A binder for this site has to solve a mixed chemical problem. Much of the surface is greasy and aromatic, made of phenylalanine, tryptophan, methionine and leucine side chains, and it calls for side chains that are happy to leave water. Around it lie positively charged lysines and arginines, and glycine-rich loops whose exposed backbone can accept or offer hydrogen bonds. Which positions need grease, which need charge, and which hardly matter?

The target is a CENP-V/GFA domain-containing protein, and the binder is a 63-residue minibinder built from three helices. Every structure and every outcome here is computed by a prediction model, not measured, and real binding may differ.

Target sequence: MAGSHTVGCACGALELELQGEPFGVVECLCGDCRTAGALIESLPGAPPALDERSASRFVLYRKDRVACRKGGEHLRDHRLTPASPTRRLVATCCNSAMLLDFTKGHWVSLYAPRWPEAERPRAEMRIQTASLPDPSALPGDIPNHRGFGLGFAFRMLRAFAAMGFRNPGLPLGGAPIEIPTPPGAA
Starting binder sequence: PPPPTENEAEQAKKTPKERLADWAIDTYAFFRGDMGDQADPDDPEVREEAEFFLSVVRLALAN

In the starting design, the binder's W23, F30 and F31 on helix 2 lie against the target's aromatic surface, including W107, F148 and F160. F53, V57 and L61 on helix 3 add more greasy contact. D34 hydrogen-bonds to the target's S131. This design is the first baseline, and a candidate replaces it only if predicted to bind better.

## Candidate 1: E49D

Q: What would you expect if E49D were applied to the binder and then tested against the target?

A: Expect roughly unchanged binding, according to the prediction. Residue 49 sits on the binder's helix 3, and neither E49 nor D49 has a lasting contact with the target. The mutation shortens the side chain but keeps its negative charge, so it probably has little to disturb. Elsewhere, the binder's D37 gains a hydrogen bond to the target's T81. The baseline stays as it was.

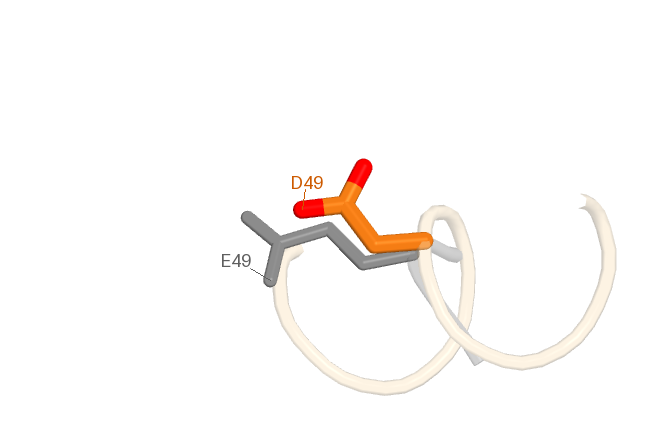
Close-up of E49D, with the old side chain in gray and the new one in orange; no target residue, which would be blue, is close enough to be drawn. Throughout, dashed lines are the polar contacts of just the one model drawn; the text counts only contacts that most of the models share.

## Candidate 2: D34M, M35Q, E49D

Q: I would be grateful to learn whether the D34M, M35Q, E49D variant is expected to keep, gain or lose binding to the target.

A: It is predicted to lose binding. On helix 2, D34 gives up its hydrogen bond to the target's S131, while M34 lies against C28, C30 and Q128. M35 had only a slight contact with the target's D32; Q35 rests on Q128 instead. The binder's F31 also loses W107, and D37 loses its hydrogen bond to S84. Perhaps the new contacts don't repay those losses. E49D alone looked neutral, but D34M and M35Q are not separated here. The baseline is unchanged.

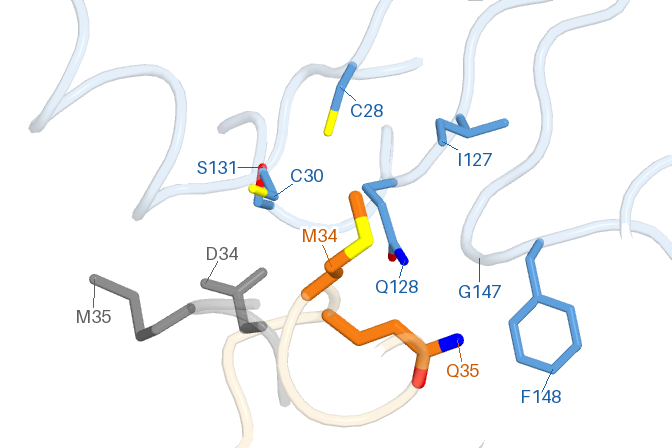
Close-up of D34M and M35Q, with the target's C28, C30, I127, Q128, S131, G147 and F148.

## Candidate 3: V46D

Q: Answer with up, down, or flat: how does the V46D variant affect binding?

A: Up, in the prediction. V46, on helix 3, has no lasting contact with the target, whereas D46 forms a salt bridge with the target's R146. A negative side chain facing a positive one is a likely reason for the gain. It may not be the only one, because the whole binder shifts: L20 now meets F160, F30 meets T86 and D37 meets S131, while V57 leaves L157 and D37 loses its hydrogen bond to S84. V46D is carried forward in the new baseline.

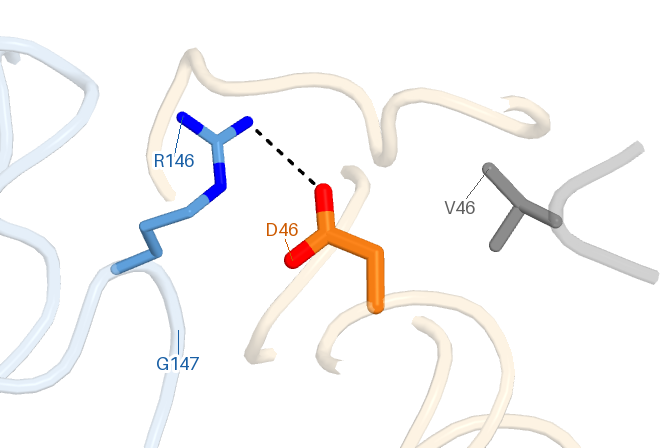
Close-up of V46D, with the old binder laid onto the new pose and the target's R146 and G147 shown.

## Candidate 4: F30H

Q: State whether F30H is favourable or unfavourable for binding.

A: Neither; it looks neutral in the prediction. In the baseline, F30 on helix 2 lies against the target's T86, L100, F102 and W107. H30 keeps F102 and W107 but gives up the other two. Histidine is smaller and more polar, yet still aromatic, which may be why it remains acceptable beside two aromatic residues. The mutation is not carried forward, and the baseline keeps F30.

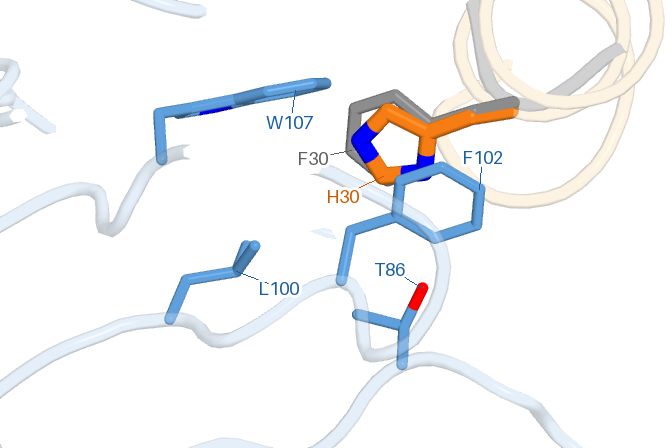
Close-up of F30H, with the target's T86, L100, F102 and W107.

## Candidate 5: N7F, F30H, D34M

Q: Is binding to the target worse or better with N7F, F30H and D34M together?

A: Better, as predicted. On helix 1, N7 only grazes the target's T103 and N167, while F7 rests firmly on K104 and N167. On helix 2, D34 has just slight contacts in this baseline, with no hydrogen bond to S131 left to lose; M34 settles against C30 and Q128. H30 again keeps F102 and W107. E8 gains a hydrogen bond to the backbone of G169, although Q11 loses its contacts with N167 and Y28 loses F148.

Since F30H alone looked neutral, the gain probably involves N7F, D34M or the combination, and added greasy contact is a plausible reason. All three mutations enter the new baseline.

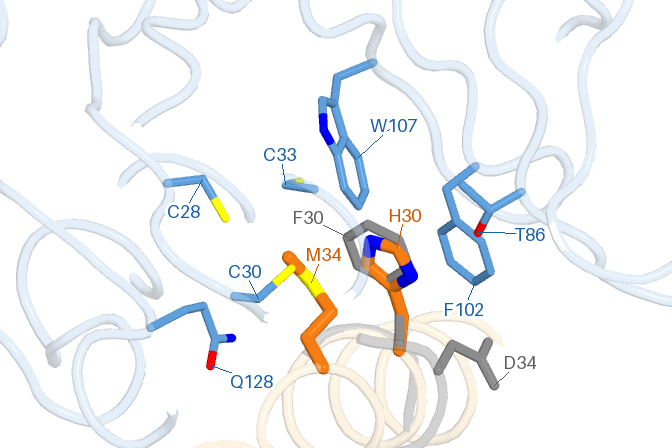
Close-up of F30H and D34M, with the target's C28, C30, C33, T86, F102, W107 and Q128.

## Candidate 6: D26E, F31I, F52H

Q: What would you expect if D26E, F31I and F52H were applied to the binder and then tested against the target?

A: Expect much weaker binding, on this prediction. In the baseline, D26 on helix 2 lies against the target's K104. F31, on the same helix, touches W107, F148, F152 and M156, and its backbone hydrogen-bonds to Q128. F52 on helix 3 sits among L150, A153, F154 and L157. With the mutations, the model cannot place the binder with confidence, so there are no new contacts to interpret. Polar histidine in F52's greasy surroundings is one possible cause, but the three mutations are not separated. The baseline stands.

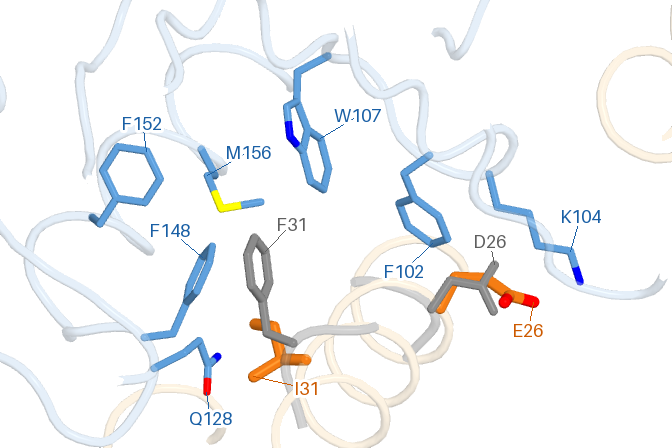
Close-up of F31I and D26E, with the target's F102, K104, W107, Q128, F148, F152 and M156.

## Candidate 7: P16M, F31Y, A39Y

Q: I would be grateful to learn whether the P16M, F31Y, A39Y variant is expected to keep, gain or lose binding to the target.

A: It is predicted to keep it. On helix 2, M16 makes fuller contact with the target's F165 than P16 did. Y31 keeps W107, F148, F152 and the backbone hydrogen bond to Q128, but leaves M156. In the loop, Y39 merely brushes R146, as A39 did. Q11 regains its contacts with N167, while E8, L20 and M35 each lose one of theirs. Gains and losses may roughly cancel. None of the three mutations is carried forward.

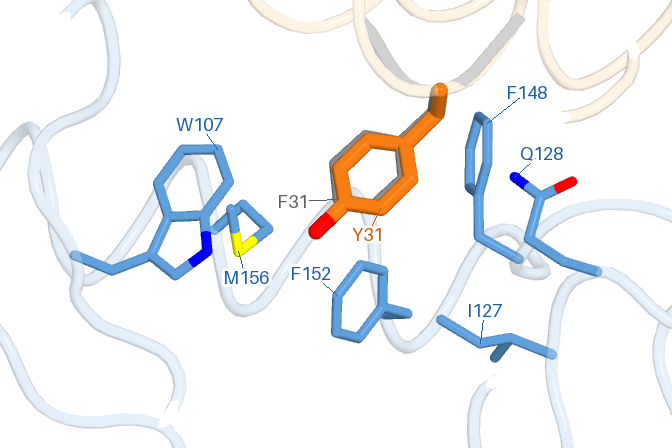
Close-up of F31Y, with the target's W107, I127, Q128, F148, F152 and M156.

## Candidate 8: E49D

Q: Answer with up, down, or flat: how does the E49D variant affect binding in the current baseline?

A: Flat, in the prediction. The question is worth repeating because E49 now does touch the target: its side chain hydrogen-bonds to the backbone of F148 and G149 and lies against G147 and F148. D49 keeps both hydrogen bonds and the contact with F148, losing only G147. Aspartate is shorter but carries the same charge, which probably explains why it can stand in. The baseline retains E49.

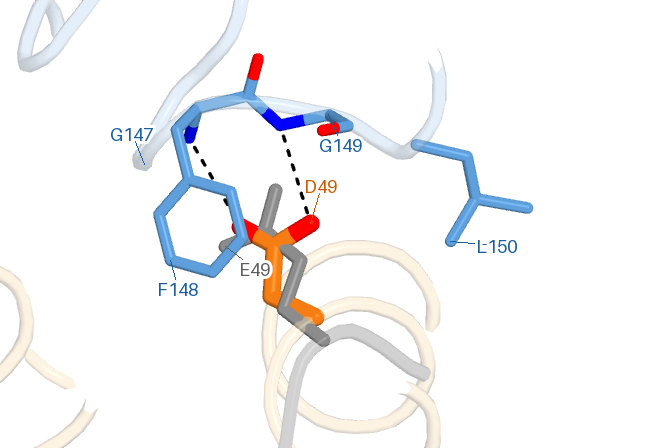
Close-up of E49D, with the target's G147, F148, G149 and L150.

## Candidate 9: M34F, M35D, E49Y

Q: State whether M34F, M35D and E49Y together are favourable or unfavourable for binding.

A: Unfavourable, as predicted. On helix 2, M34 leaves C30 and Q128 and M35 leaves R146 and G147; neither F34 nor D35 finds a lasting contact in exchange. On helix 3, Y49 still meets F148 but loses the hydrogen bonds to the loop backbone. Q38 also loses A130 and its backbone hydrogen bond to R146. The broad loss of contacts fits the result, though no single mutation can be blamed. The baseline is kept.

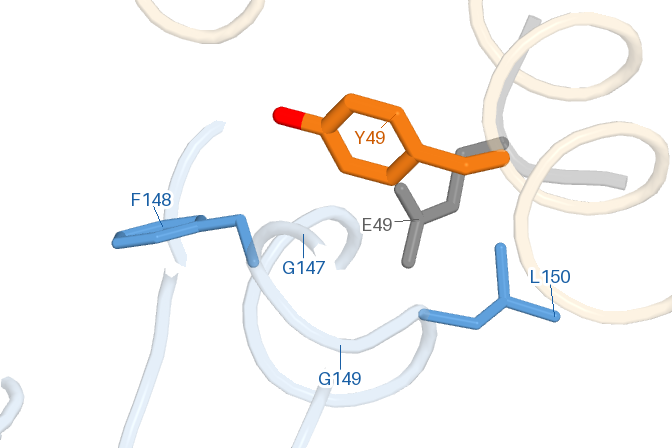
Close-up of E49Y, with the target's G147, F148, G149 and L150.

## Candidate 10: E8D

Q: Is binding to the target worse or better with E8D?

A: Neither; it is predicted to be unchanged. E8, on helix 1, hydrogen-bonds through its side chain to the backbone of the target's G169 and rests against that residue. The shorter D8 has only a faint contact there. This suggests that the E8 contact adds little to the predicted binding. The baseline keeps E8.

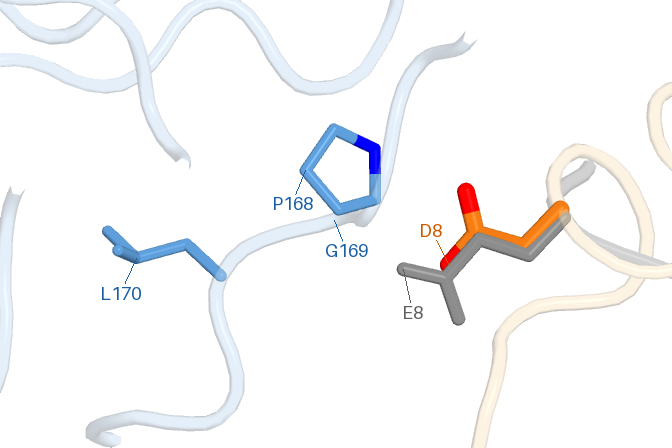
Close-up of E8D, with the target's P168, G169 and L170.

## Candidate 11: W23F

Q: What would you expect if W23F were applied to the binder and then tested against the target?

A: Expect roughly unchanged binding, by prediction. W23, on helix 2, lies against the target's H106, M156, L157 and F160 and hydrogen-bonds to H106. F23 loses the hydrogen bond but keeps all four neighbours. A large aromatic side chain is probably what matters most here. Nearby, V56 gains L157 and L20 loses F160. The baseline keeps W23.

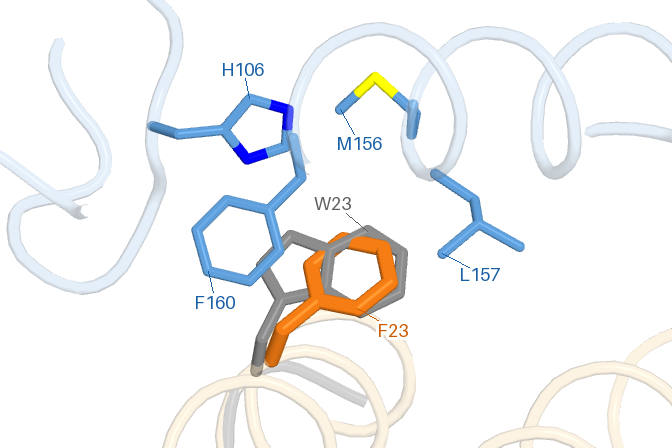
Close-up of W23F, with the target's H106, M156, L157 and F160.

## Candidate 12: F7W, T27S, F31L

Q: I would be grateful to learn whether the F7W, T27S, F31L variant is expected to keep, gain or lose binding to the target.

A: It is predicted to keep it. On helix 1, W7 holds the same two target residues as F7, K104 and N167. On helix 2, S27 has a weaker hold on W107 than T27 had. L31 loses W107 but keeps F148, F152, M156 and the backbone hydrogen bond to Q128. The replacements at 7 and 31 are still greasy, which may be why the set is tolerated. The baseline does not change.

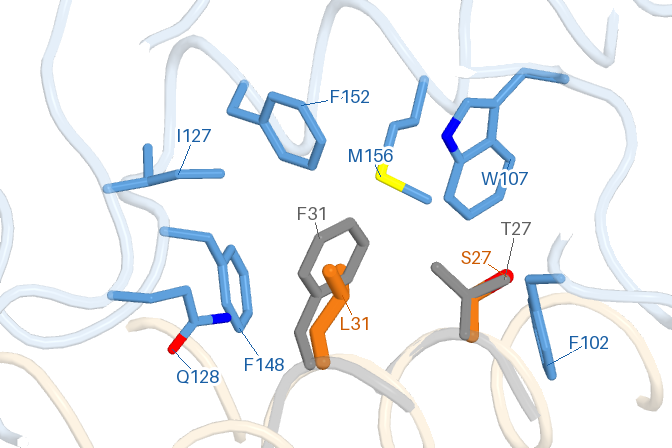
Close-up of F31L and T27S, with the target's F102, W107, I127, Q128, F148, F152 and M156.

## Candidate 13: W23S

Q: Answer with up, down, or flat: how does the W23S variant affect binding?

A: Down, in the prediction. Of W23's neighbours, S23 keeps only F160, losing H106, M156 and L157 along with the hydrogen bond to H106. L20 also leaves F160 and F52 leaves F154, while V56 gains L157. Since F23 was tolerated without the hydrogen bond, the likelier problem is that serine is too small and polar to cover this greasy patch. The baseline keeps W23.

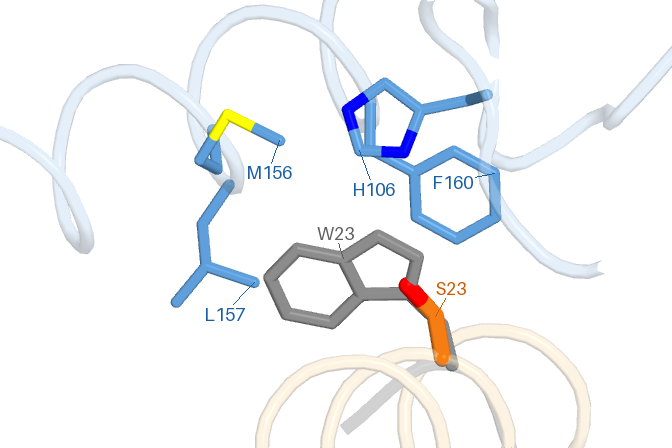
Close-up of W23S, with the target's H106, M156, L157 and F160.

## Candidate 14: Q38D

Q: State whether Q38D is favourable or unfavourable for binding.

A: Neither; it looks neutral in the prediction. Q38 sits in the loop after helix 2, where it touches the target's A130 and its backbone hydrogen-bonds to R146. D38 keeps both and adds S131. Because that hydrogen bond comes from the backbone, it probably depends little on which side chain is present. The baseline keeps Q38.

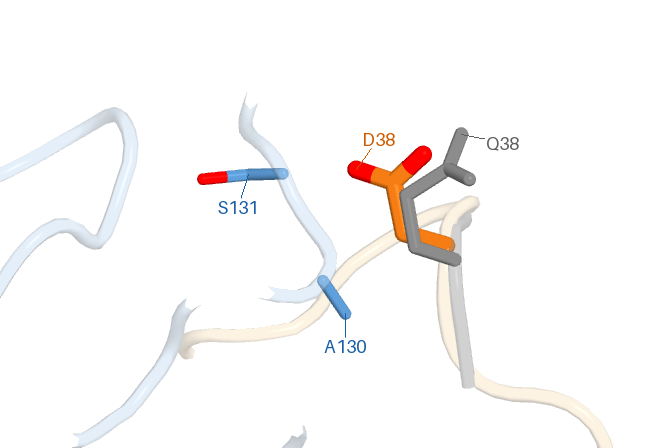
Close-up of Q38D, with the target's A130 and S131.

## Candidate 15: W23N, T27A, E48M

Q: Is binding to the target worse or better with W23N, T27A and E48M together?

A: Far worse, as predicted. In the baseline, W23 covers H106, M156, L157 and F160, T27 touches W107, and E48 on helix 3 touches L150. With the mutations, the model finds no placement it trusts, so the new contacts cannot be read. Losing the large aromatic at 23 is a likely contributor, since W23S alone was also unfavourable, but the shares of T27A and E48M remain unknown. The baseline is left as it was.

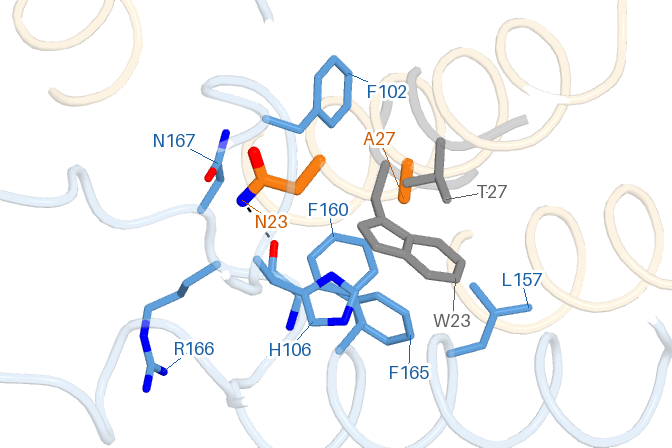
Close-up of W23N and T27A, with the target's F102, H106, L157, F160, F165, R166 and N167.

## What this target wants from a binder

The best design overall is the baseline set by N7F, F30H and D34M on top of V46D. It is predicted to bind far better than the starting design.

Final binder sequence: PPPPTEFEAEQAKKTPKERLADWAIDTYAHFRGMMGDQADPDDPEDREEAEFFLSVVRLALAN

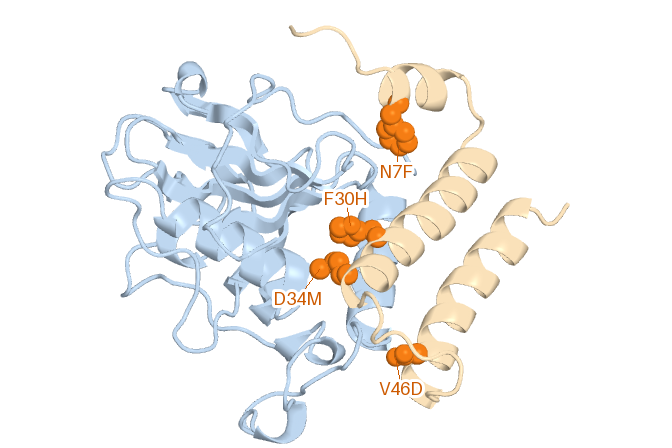
The whole final complex, with the target in pale blue, the binder in pale orange, and the side chains that differ from the start as orange spheres.

The predictions favor a greasy centre with charge at its edge. Position 23 carries much of the interface and wants a large aromatic side chain against H106, M156, L157 and F160: phenylalanine can replace tryptophan, but serine is too little. Position 31 should stay greasy; tyrosine and leucine were tolerated within their sets, while isoleucine appeared only in a set that failed. F52 sits in greasy surroundings, and a polar residue there looks risky, though this was never tested alone.

Position 30 accepts phenylalanine or histidine beside F102 and W107. A bulky aromatic at 7, resting on K104 and N167, and methionine at 34, near C30 and Q128, both belong to a set that improved the prediction, but their separate shares are unknown.

Charge helps most clearly at 46, where aspartate meets the target's R146. At 49, a short acid suits the backbone of F148 and G149; glutamate and aspartate serve equally well, while tyrosine loses those hydrogen bonds and came in a set that fared worse. Positions 8 and 38 look forgiving, at least toward aspartate.

Above all, avoid small or polar replacements at position 23, and be wary of changing several central contacts at once.